Biochemist: The target is a bacterial protein of the SMI1/KNR4 family (SUKH-1), and the design is a 92-residue minibinder.

Target: MFNKCAIKLTIEDIQEVENLIHLNFPKDFIDHYLKYNGGVPPRTYFYMEEYETFVEISSFKSIKYKSDSEDPRIEDTYQNLSIEKNIIPKNMLPFAMDWGGNLFCMNVETEDIYIIYLDLGEVNESNGSIRFLINGFSNFLDNLEENGDE

Starting binder: SNVYEGLDPDEARVARIMLRYIRAGRGFLVFLERVFRSLRRAGLPKEEAKKVAKRLLRLFRKSRKGEFNDRSVRSLKRLARIYVRVIRRANQ

Co-folded model of the target and the binder:
């Protein structure tokens, strides 16, 4: 159960955003967003075995409607960072962020999930700023771990 | 200045470095990776190293939310002590 979601989407709403940014979203991503538009998952930690470190989701980005946090929507983030600034690859959909403003992205063609570090200088594979997490959006959600001690 | 009260010189140095990355935000995830690997190389079991990493992440979250308080300082000090203790044992 995701908390603090934005207004619920119709399939037409998702199709409008797909057309706006010229990307086709995978079925499991669409199915999820039809239930939960953005929000905060009940489990927020992802362990990156290859890199021996954790990343923590602060929130998922909404589509069409802004969340209570007023954070930029998926399409706003894509337009700014991919189209206008050419910082993020064009096939990467930024769907969530961590507490440092780094982005969880999905390659819409392969369905691979990445975290992109925005604080290591230029975004590229050679400096470790683009890091693979897992293949598949549903697999990503299923692999989230419990929050640390509070 | 009194943030580091009760820490020996090594512990104070570690706490200062941790706090610098927590406050700056820039490079925090790479720093976390270095802390984790350092503890693992020093012989700390994987699950114990993961607990340290999650506690550091919580402090980072608290800082980003503007909720870093006296309890956060006490937690920082404890993490610095744990880190130094692990490194010292490995060097003996």
């Amino acid at each position: 159960m995701f908390n603090k979601c934005a207004i619920k989407l119709t399939i037409e709403d998702i199709q409008e955003v797909e057309n706006l940014i010229h990307l086709n979203f995978p079925k499991d991503f669409i199915d999820h967003y039809l239930k939960y538009n953005g929000g905060v998952p009940p489990r927020t930690y992802f362990y990156m075995e290859e890199y021996e470190t954790f990343v923590e989701i602060s929130s998922f980005k909404s589509i069409k409607y802004k969340s209570d946090s007023e954070d930029p929507r998926i399409e706003d983030t894509y337009q700014n960072l991919s189209i206008e600034k050419n910082i993020i690859p064009k096939n990467m959909l930024p769907f969530a962020m961590d507490w440092g403003g780094n982005l969880f992205c999905m390659n819409v063609e392969t369905e691979d999930i990445y975290i992109i570090y925005l604080d290591l200088g230029e975004v590229n594979e050679s400096n470790g700023s683009i890091r693979f997490l897992i293949n598949g959006f549903s697999n990503f959600l299923d692999n989230l771990e419990e929050n640390g001690d509070e | 200045s009194n943030v580091y009260e009760g820490l020996d010189p090594d512990e104070a140095r570690v706490a200062r470095i941790m706090l610098r990355y927590i406050r700056a935000g820039r490079g925090f995830l790479v720093f976390l990776e270095r802390v984790f690997r350092s503890l693992r190389r020093a012989g700390l079991p994987k699950e114990e190293a993961k607990k340290v990493a999650k506690r550091l992440l919580r402090l980072f979250r608290k800082s980003r939310k503007g909720e870093f308080n006296d309890r956060s300082v006490r937690s920082l000090k404890r993490l610095a002590r744990i880190y130094v203790r692990v490194i010292r044992r490995a060097n003996q």

How does it sit?

Structural biologist: All structures and outcomes here are computed predictions, with no assay behind them. The binder's helices 2 and 3 lie against target strands bearing Tyr45, Tyr47, Phe54 and Val55. Helix 3 reaches the target's Trp99 loop and acidic tail, while the loop before helix 2 meets target Asp119.

Biochemist: The first step changes binder Glu33 to Tyr and Leu57 to Glu. What happens?

Structural biologist: The predicted effect is strongly negative, and no reliable pose emerges. In the parent, the best design so far, Glu33 forms a salt bridge with target Arg131, and Leu57 rests on target Tyr45 and Phe54. Neutralizing the first and charging the second could both hurt.

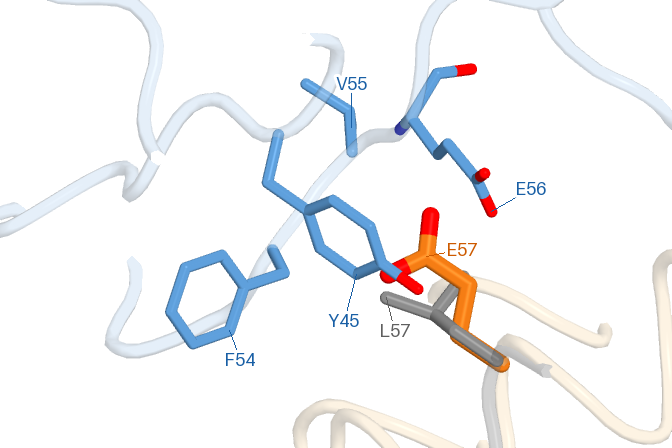
Leu57 to Glu, overlaid on the parent's pose near target Tyr45 and Phe54, with the old side chain gray, the new one orange and target residues blue. Here and below, any dashes link polar atoms that lie close in one sampled model; the discussion ignores those that don't recur across predictions.

Biochemist: What about Leu29 to Ala with Phe60 to Arg?

Structural biologist: That is expected to be a much weaker binder, with no dependable placement. Leu29 covers target Val55 and Tyr117, and Phe60 covers target Trp99 and Gly100. Short alanine and charged arginine probably replace those nonpolar surfaces poorly.

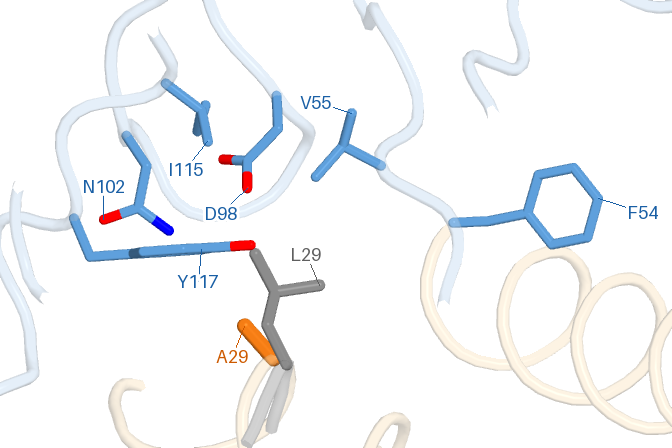
Leu29 to Ala, near target Val55 and Tyr117.

Biochemist: And Lys46 to Ser with Arg58 to Val, both in helix 3?

Structural biologist: The calculation heavily disfavors them and leaves the pose uncertain. The parent's Lys46 lies on target Tyr47 and pairs with target Glu49, while Arg58 meets target Glu150. Both edits remove positive charge beside acidic residues, a plausible cost.

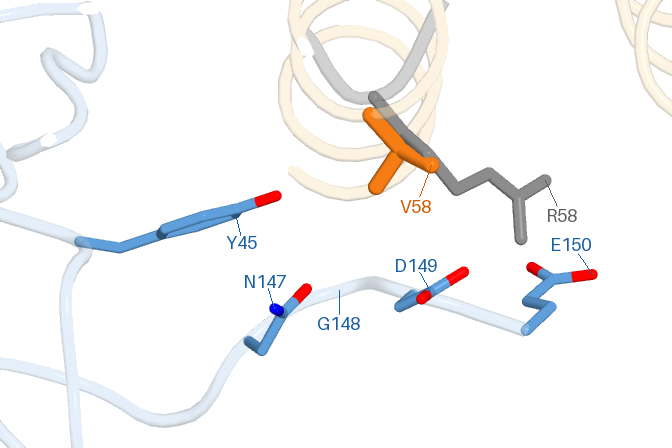
Arg58 to Val, near target Asp149 and Glu150.

Biochemist: Suppose Glu33 goes to Lys and Leu57 to Ala.

Structural biologist: The variant underperforms badly in silico, without a credible pose. Lysine would face target Arg131 with a like charge, and alanine offers the target's aromatic rings less surface than leucine.

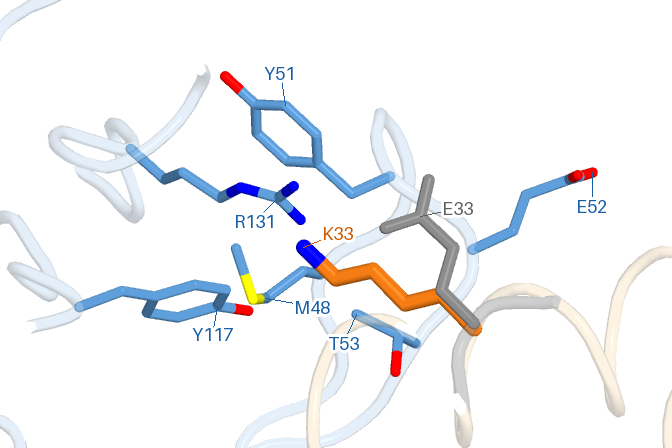
Glu33 to Lys, overlaid on the parent's pose near target Thr53 and Arg131.

Biochemist: How does Lys54 to Val with Leu57 to Tyr fare?

Structural biologist: It is expected to reduce affinity sharply, and the binder cannot be placed with confidence. Both original residues lie against target Tyr45 and Phe54, and Lys54 also pairs with target Glu145. Valine gives up that charge, and tyrosine may crowd the rings.

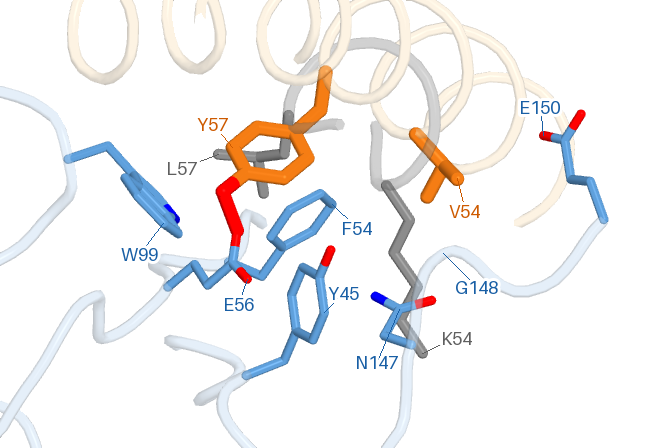
Lys54 to Val and Leu57 to Tyr, near target Tyr45 and Phe54.

Biochemist: Next comes Gly25 to Arg with Arg64 to Gln.

Structural biologist: The predicted effect is negative. Position 25 only grazes target Asp119 either way. Gln64 still touches target Trp99 but lacks arginine's hydrogen bond to its backbone, and binder Arg61 loses its salt bridge to target Glu150. Those losses may explain the decline.

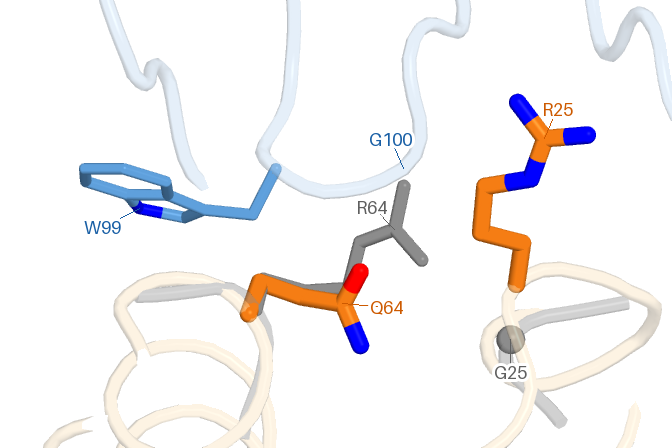
Arg64 to Gln, paired with Gly25 to Arg, with target Trp99 and Gly100 shown.

Biochemist: What of Glu33 to Asn and Arg55 to Lys?

Structural biologist: They are strongly disfavored by the calculation, which settles on no clear pose. Neutral asparagine cannot form Glu33's salt bridge with target Arg131. Lysine retains the charge Arg55 offers target Asp149, so I suspect position 33 more, though neither edit appears alone.

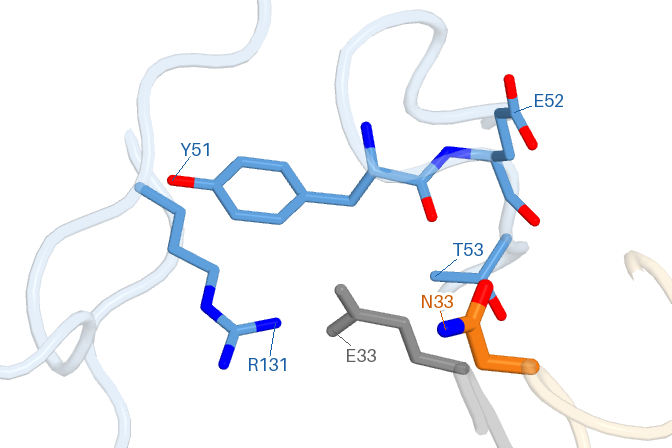
Glu33 to Asn, near target Thr53 and Arg131.

Biochemist: And Arg26 to Tyr with Arg61 to Tyr?

Structural biologist: A far weaker binder is expected, its pose unresolved. Arg26 lies against target Asp119, while Arg61 rests on target Trp99 and pairs with target Glu56 and Glu150. Tyrosines could pack there but would leave those acids without a countercharge.

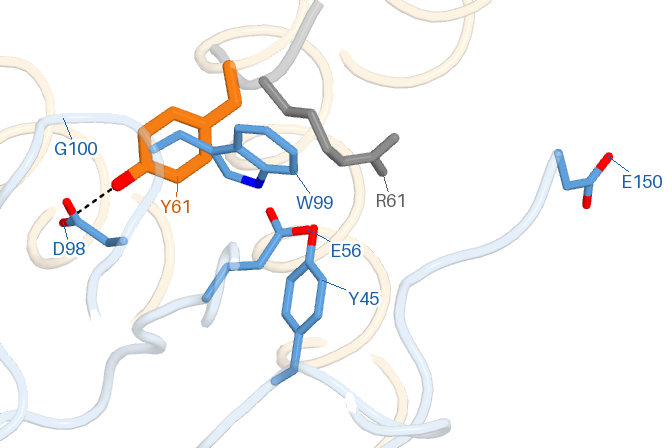
Arg61 to Tyr, near target Glu56, Trp99 and Glu150.

Biochemist: Now take Arg26 to His with Phe28 to Tyr.

Structural biologist: This underperforms by a wide margin in silico, with no trustworthy pose. Mostly neutral histidine may suit target Asp119 less than arginine does. Phe28 scarcely reaches that aspartate, so the contacts hardly explain so large a drop.

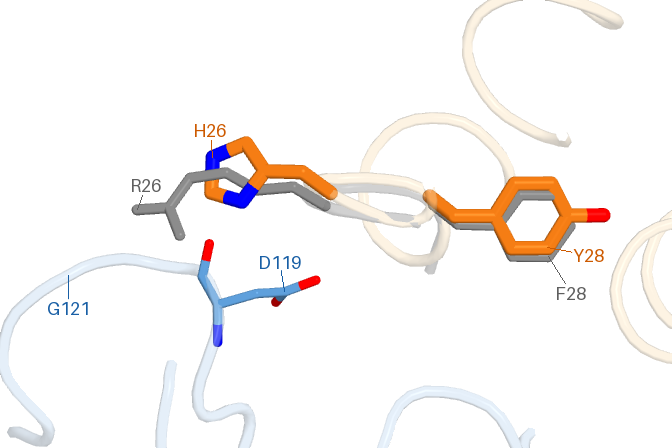
Arg26 to His and Phe28 to Tyr, near target Asp119 and Gly121.

Biochemist: What follows from Arg26 to Lys and Arg64 to Met?

Structural biologist: The pair is expected to reduce affinity. Lys26 only brushes target Asp119, where arginine packs against it. Met64 stays on target Trp99 but loses the backbone hydrogen bond, as glutamine does. Arginine's broad, hydrogen-bonding tip may matter at both sites.

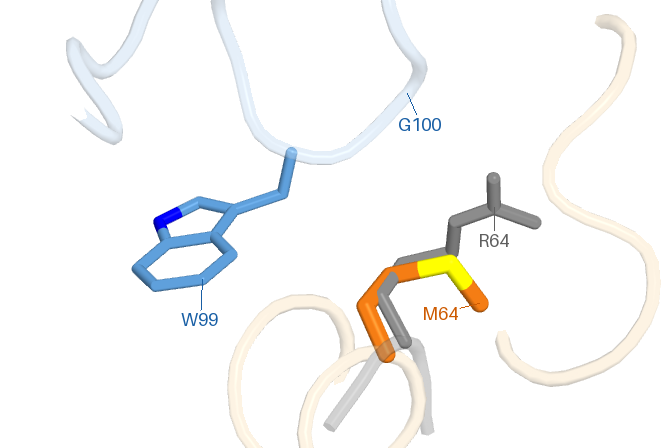
Arg64 to Met, beside target Trp99 and Gly100.

Biochemist: How about Phe36 to Ile with Asn69 to Asp?

Structural biologist: The predicted effect is strongly positive, and this becomes the parent. Phe36 lies on target Tyr47 and Glu52, whereas Ile36 only skims target Glu52 and Thr53. Position 69 has no lasting target contact either way. Binder Glu33 gains packing on target Tyr51 and a hydrogen bond to target Tyr117, and binder Arg40 pairs with target Glu52, although binder Lys50 loses target Glu145. A smaller residue at 36 may let helix 2 settle better, but the credit cannot be divided between the edits.

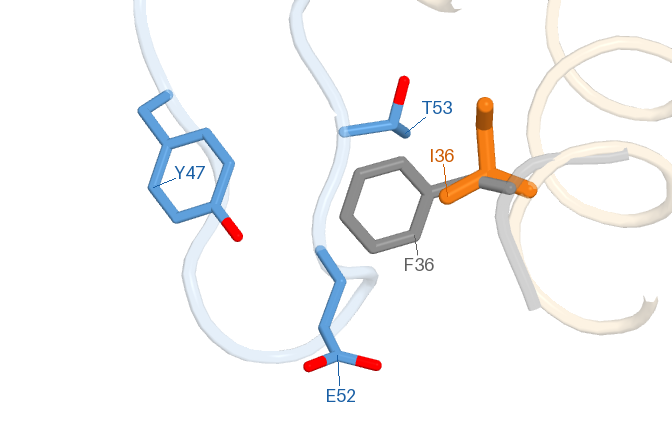
Phe36 to Ile, near target Tyr47, Glu52 and Thr53.

Biochemist: From there, what do Gly25 to Asp and Arg64 to Lys do?

Structural biologist: The calculation disfavors them severely and yields no convincing pose. Asp25 would put negative charge near target Asp119. Lysine preserves Arg64's charge but may not reproduce its hold on the ring and backbone of target Trp99.

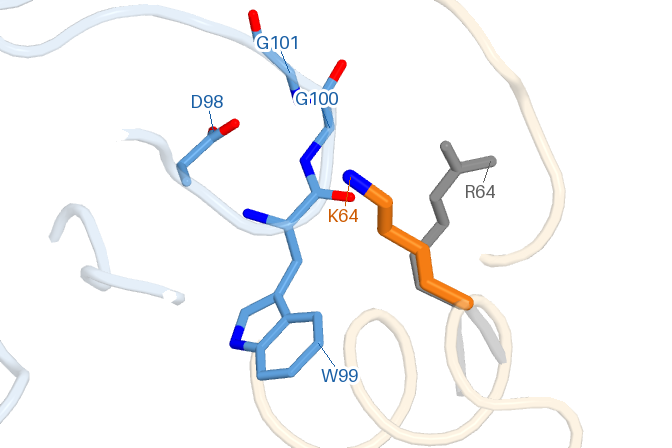
Arg64 to Lys, overlaid on the parent's pose near target Trp99 and Gly100.

Biochemist: And Gly27 to Leu with Glu33 to Asp?

Structural biologist: That is expected to be a weaker binder. Leu27 retains the backbone hydrogen bond to target Asp119 and adds packing there. Asp33 still pairs with target Arg131 but no longer reaches target Tyr51 or Tyr117, suggesting that length matters alongside charge.

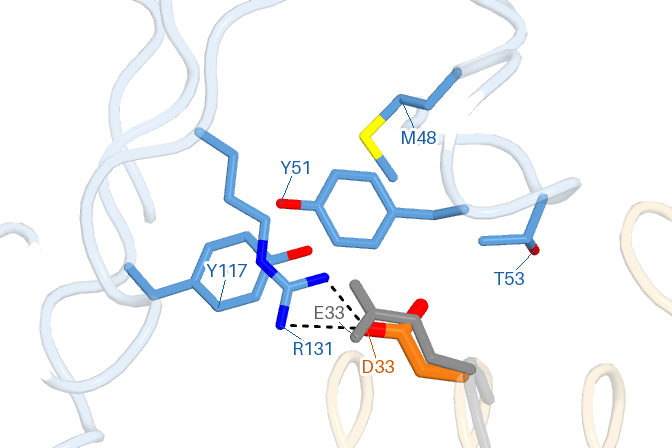
Glu33 to Asp, near target Tyr51, Tyr117 and Arg131.

Biochemist: What about Ala53 to Ser and Lys65 to Arg?

Structural biologist: Together they are expected to enhance affinity, and both carry forward into the new parent. Binder Ala53 hardly meets the target, but serine's hydroxyl allows hydrogen bonds to target Thr53 and the backbone of target Phe54. Arg65 leans on target Trp99 as lysine does, and binder Glu33 regains contact with target Thr53. The serine is the likelier contributor, though that is an inference.

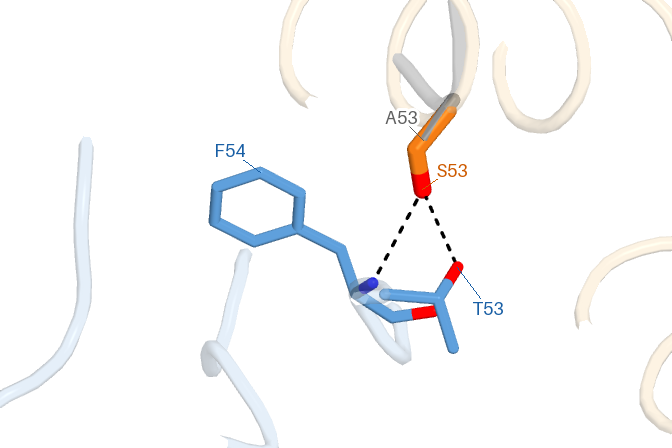
Ala53 to Ser, beside target Thr53 and Phe54.

Biochemist: Then Phe60 to Met with Arg65 to Tyr?

Structural biologist: The variant greatly underperforms the parent in silico. Tyr65 stays on target Trp99, but Met60 barely reaches it and leaves target Gly100. Binder Leu29 also loses target Val55, and binder Arg61 its hydrogen bond to target Tyr45. A flat ring at 60 may brace this region better than a flexible chain.

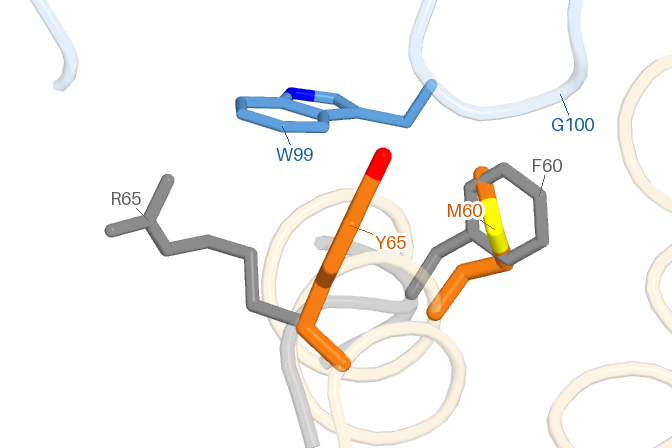
Phe60 to Met and Arg65 to Tyr, near target Trp99 and Gly100.

Biochemist: How do Leu57 to Phe and Arg58 to Asn compare?

Structural biologist: Their predicted effect is very negative, and the pose shifts. Phe57 extends its contacts to target Val55 and Glu56. Asn58 trades the salt bridge with target Glu150 for hydrogen bonds to target Tyr45, Gly148 and Asp149. Other helix 3 residues gain contacts too, but binder Gly27, Leu29 and Val30 lose target Asp119, Val55 and Tyr117, respectively. Gains along one helix seem to cost the other its seating.

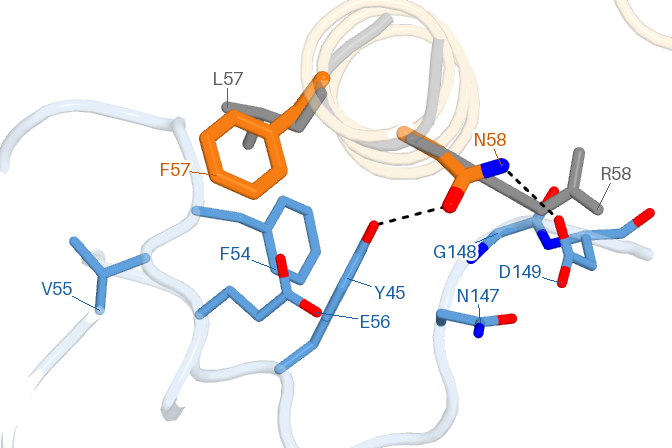
Leu57 to Phe and Arg58 to Asn, with the parent overlaid on the new pose, near target Tyr45, Phe54 and Asp149.

Biochemist: And Lys51 to Asp with Phe60 to Met?

Structural biologist: They are disfavored by the calculation. Lys51 grazes target Asp149, whereas aspartate makes no stable contact and may be repelled. Met60 packs on target Trp99 this time but again misses target Gly100, consistent with a preference for phenylalanine.

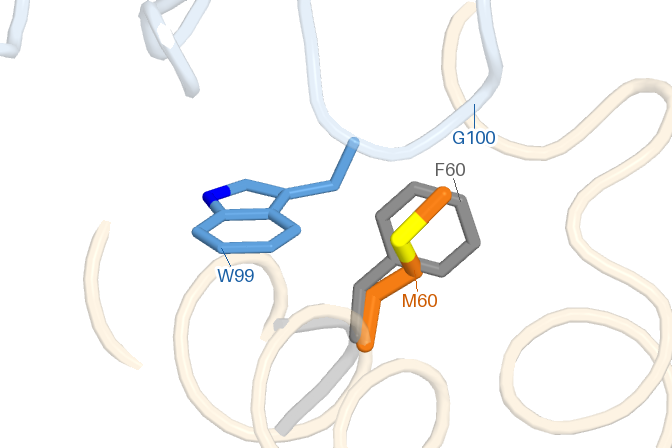
Phe60 to Met, beside target Trp99 and Gly100.

Biochemist: Which design is best overall?

Structural biologist: The one combining Phe36 to Ile, Ala53 to Ser, Lys65 to Arg and Asn69 to Asp. It is expected to be a much stronger binder than the starting design, and its interface is predicted with confidence.

Final binder: SNVYEGLDPDEARVARIMLRYIRAGRGFLVFLERVIRSLRRAGLPKEEAKKVSKRLLRLFRKSRRGEFDDRSVRSLKRLARIYVRVIRRANQ

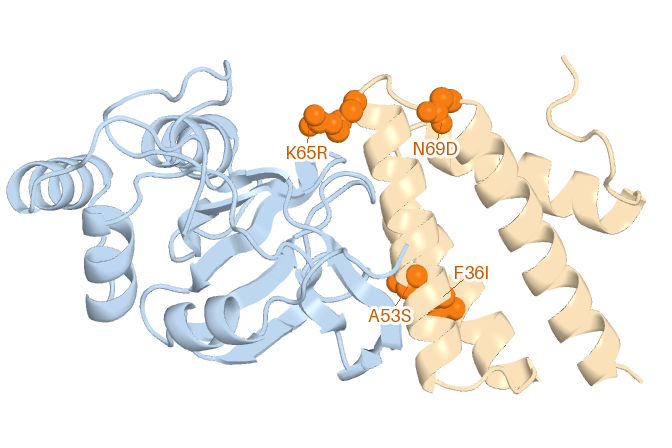
The final complex, with the target pale blue, the binder pale orange and side chains that differ from the start as orange spheres.

Biochemist: So what does this target want?

Structural biologist: The edits all come in pairs, so individual roles are inferred. The predictions favor a nonpolar center, with binder Leu29 and Val30 on target Tyr117, Leu57 on target Tyr45 and Phe54, and Phe60 on target Trp99 and Gly100. Around it they favor long, basic binder residues: Arg26, Arg40, Lys46, Lys54, Arg58 and Arg61 facing the target's acids, and Arg64 and Arg65 against its Trp99. Binder position 33 instead needs glutamate's charge and reach for target Arg131 and Tyr117. The best design also has a modest nonpolar side chain at 36 and a small hydroxyl at 53.

The predictions argue against shrinking, enlarging or charging Leu57, shortening or neutralizing Glu33, replacing Phe60's ring or Arg64's tip, and removing positive charge beside the target's acids. Added contacts appear to help only while both helices stay seated.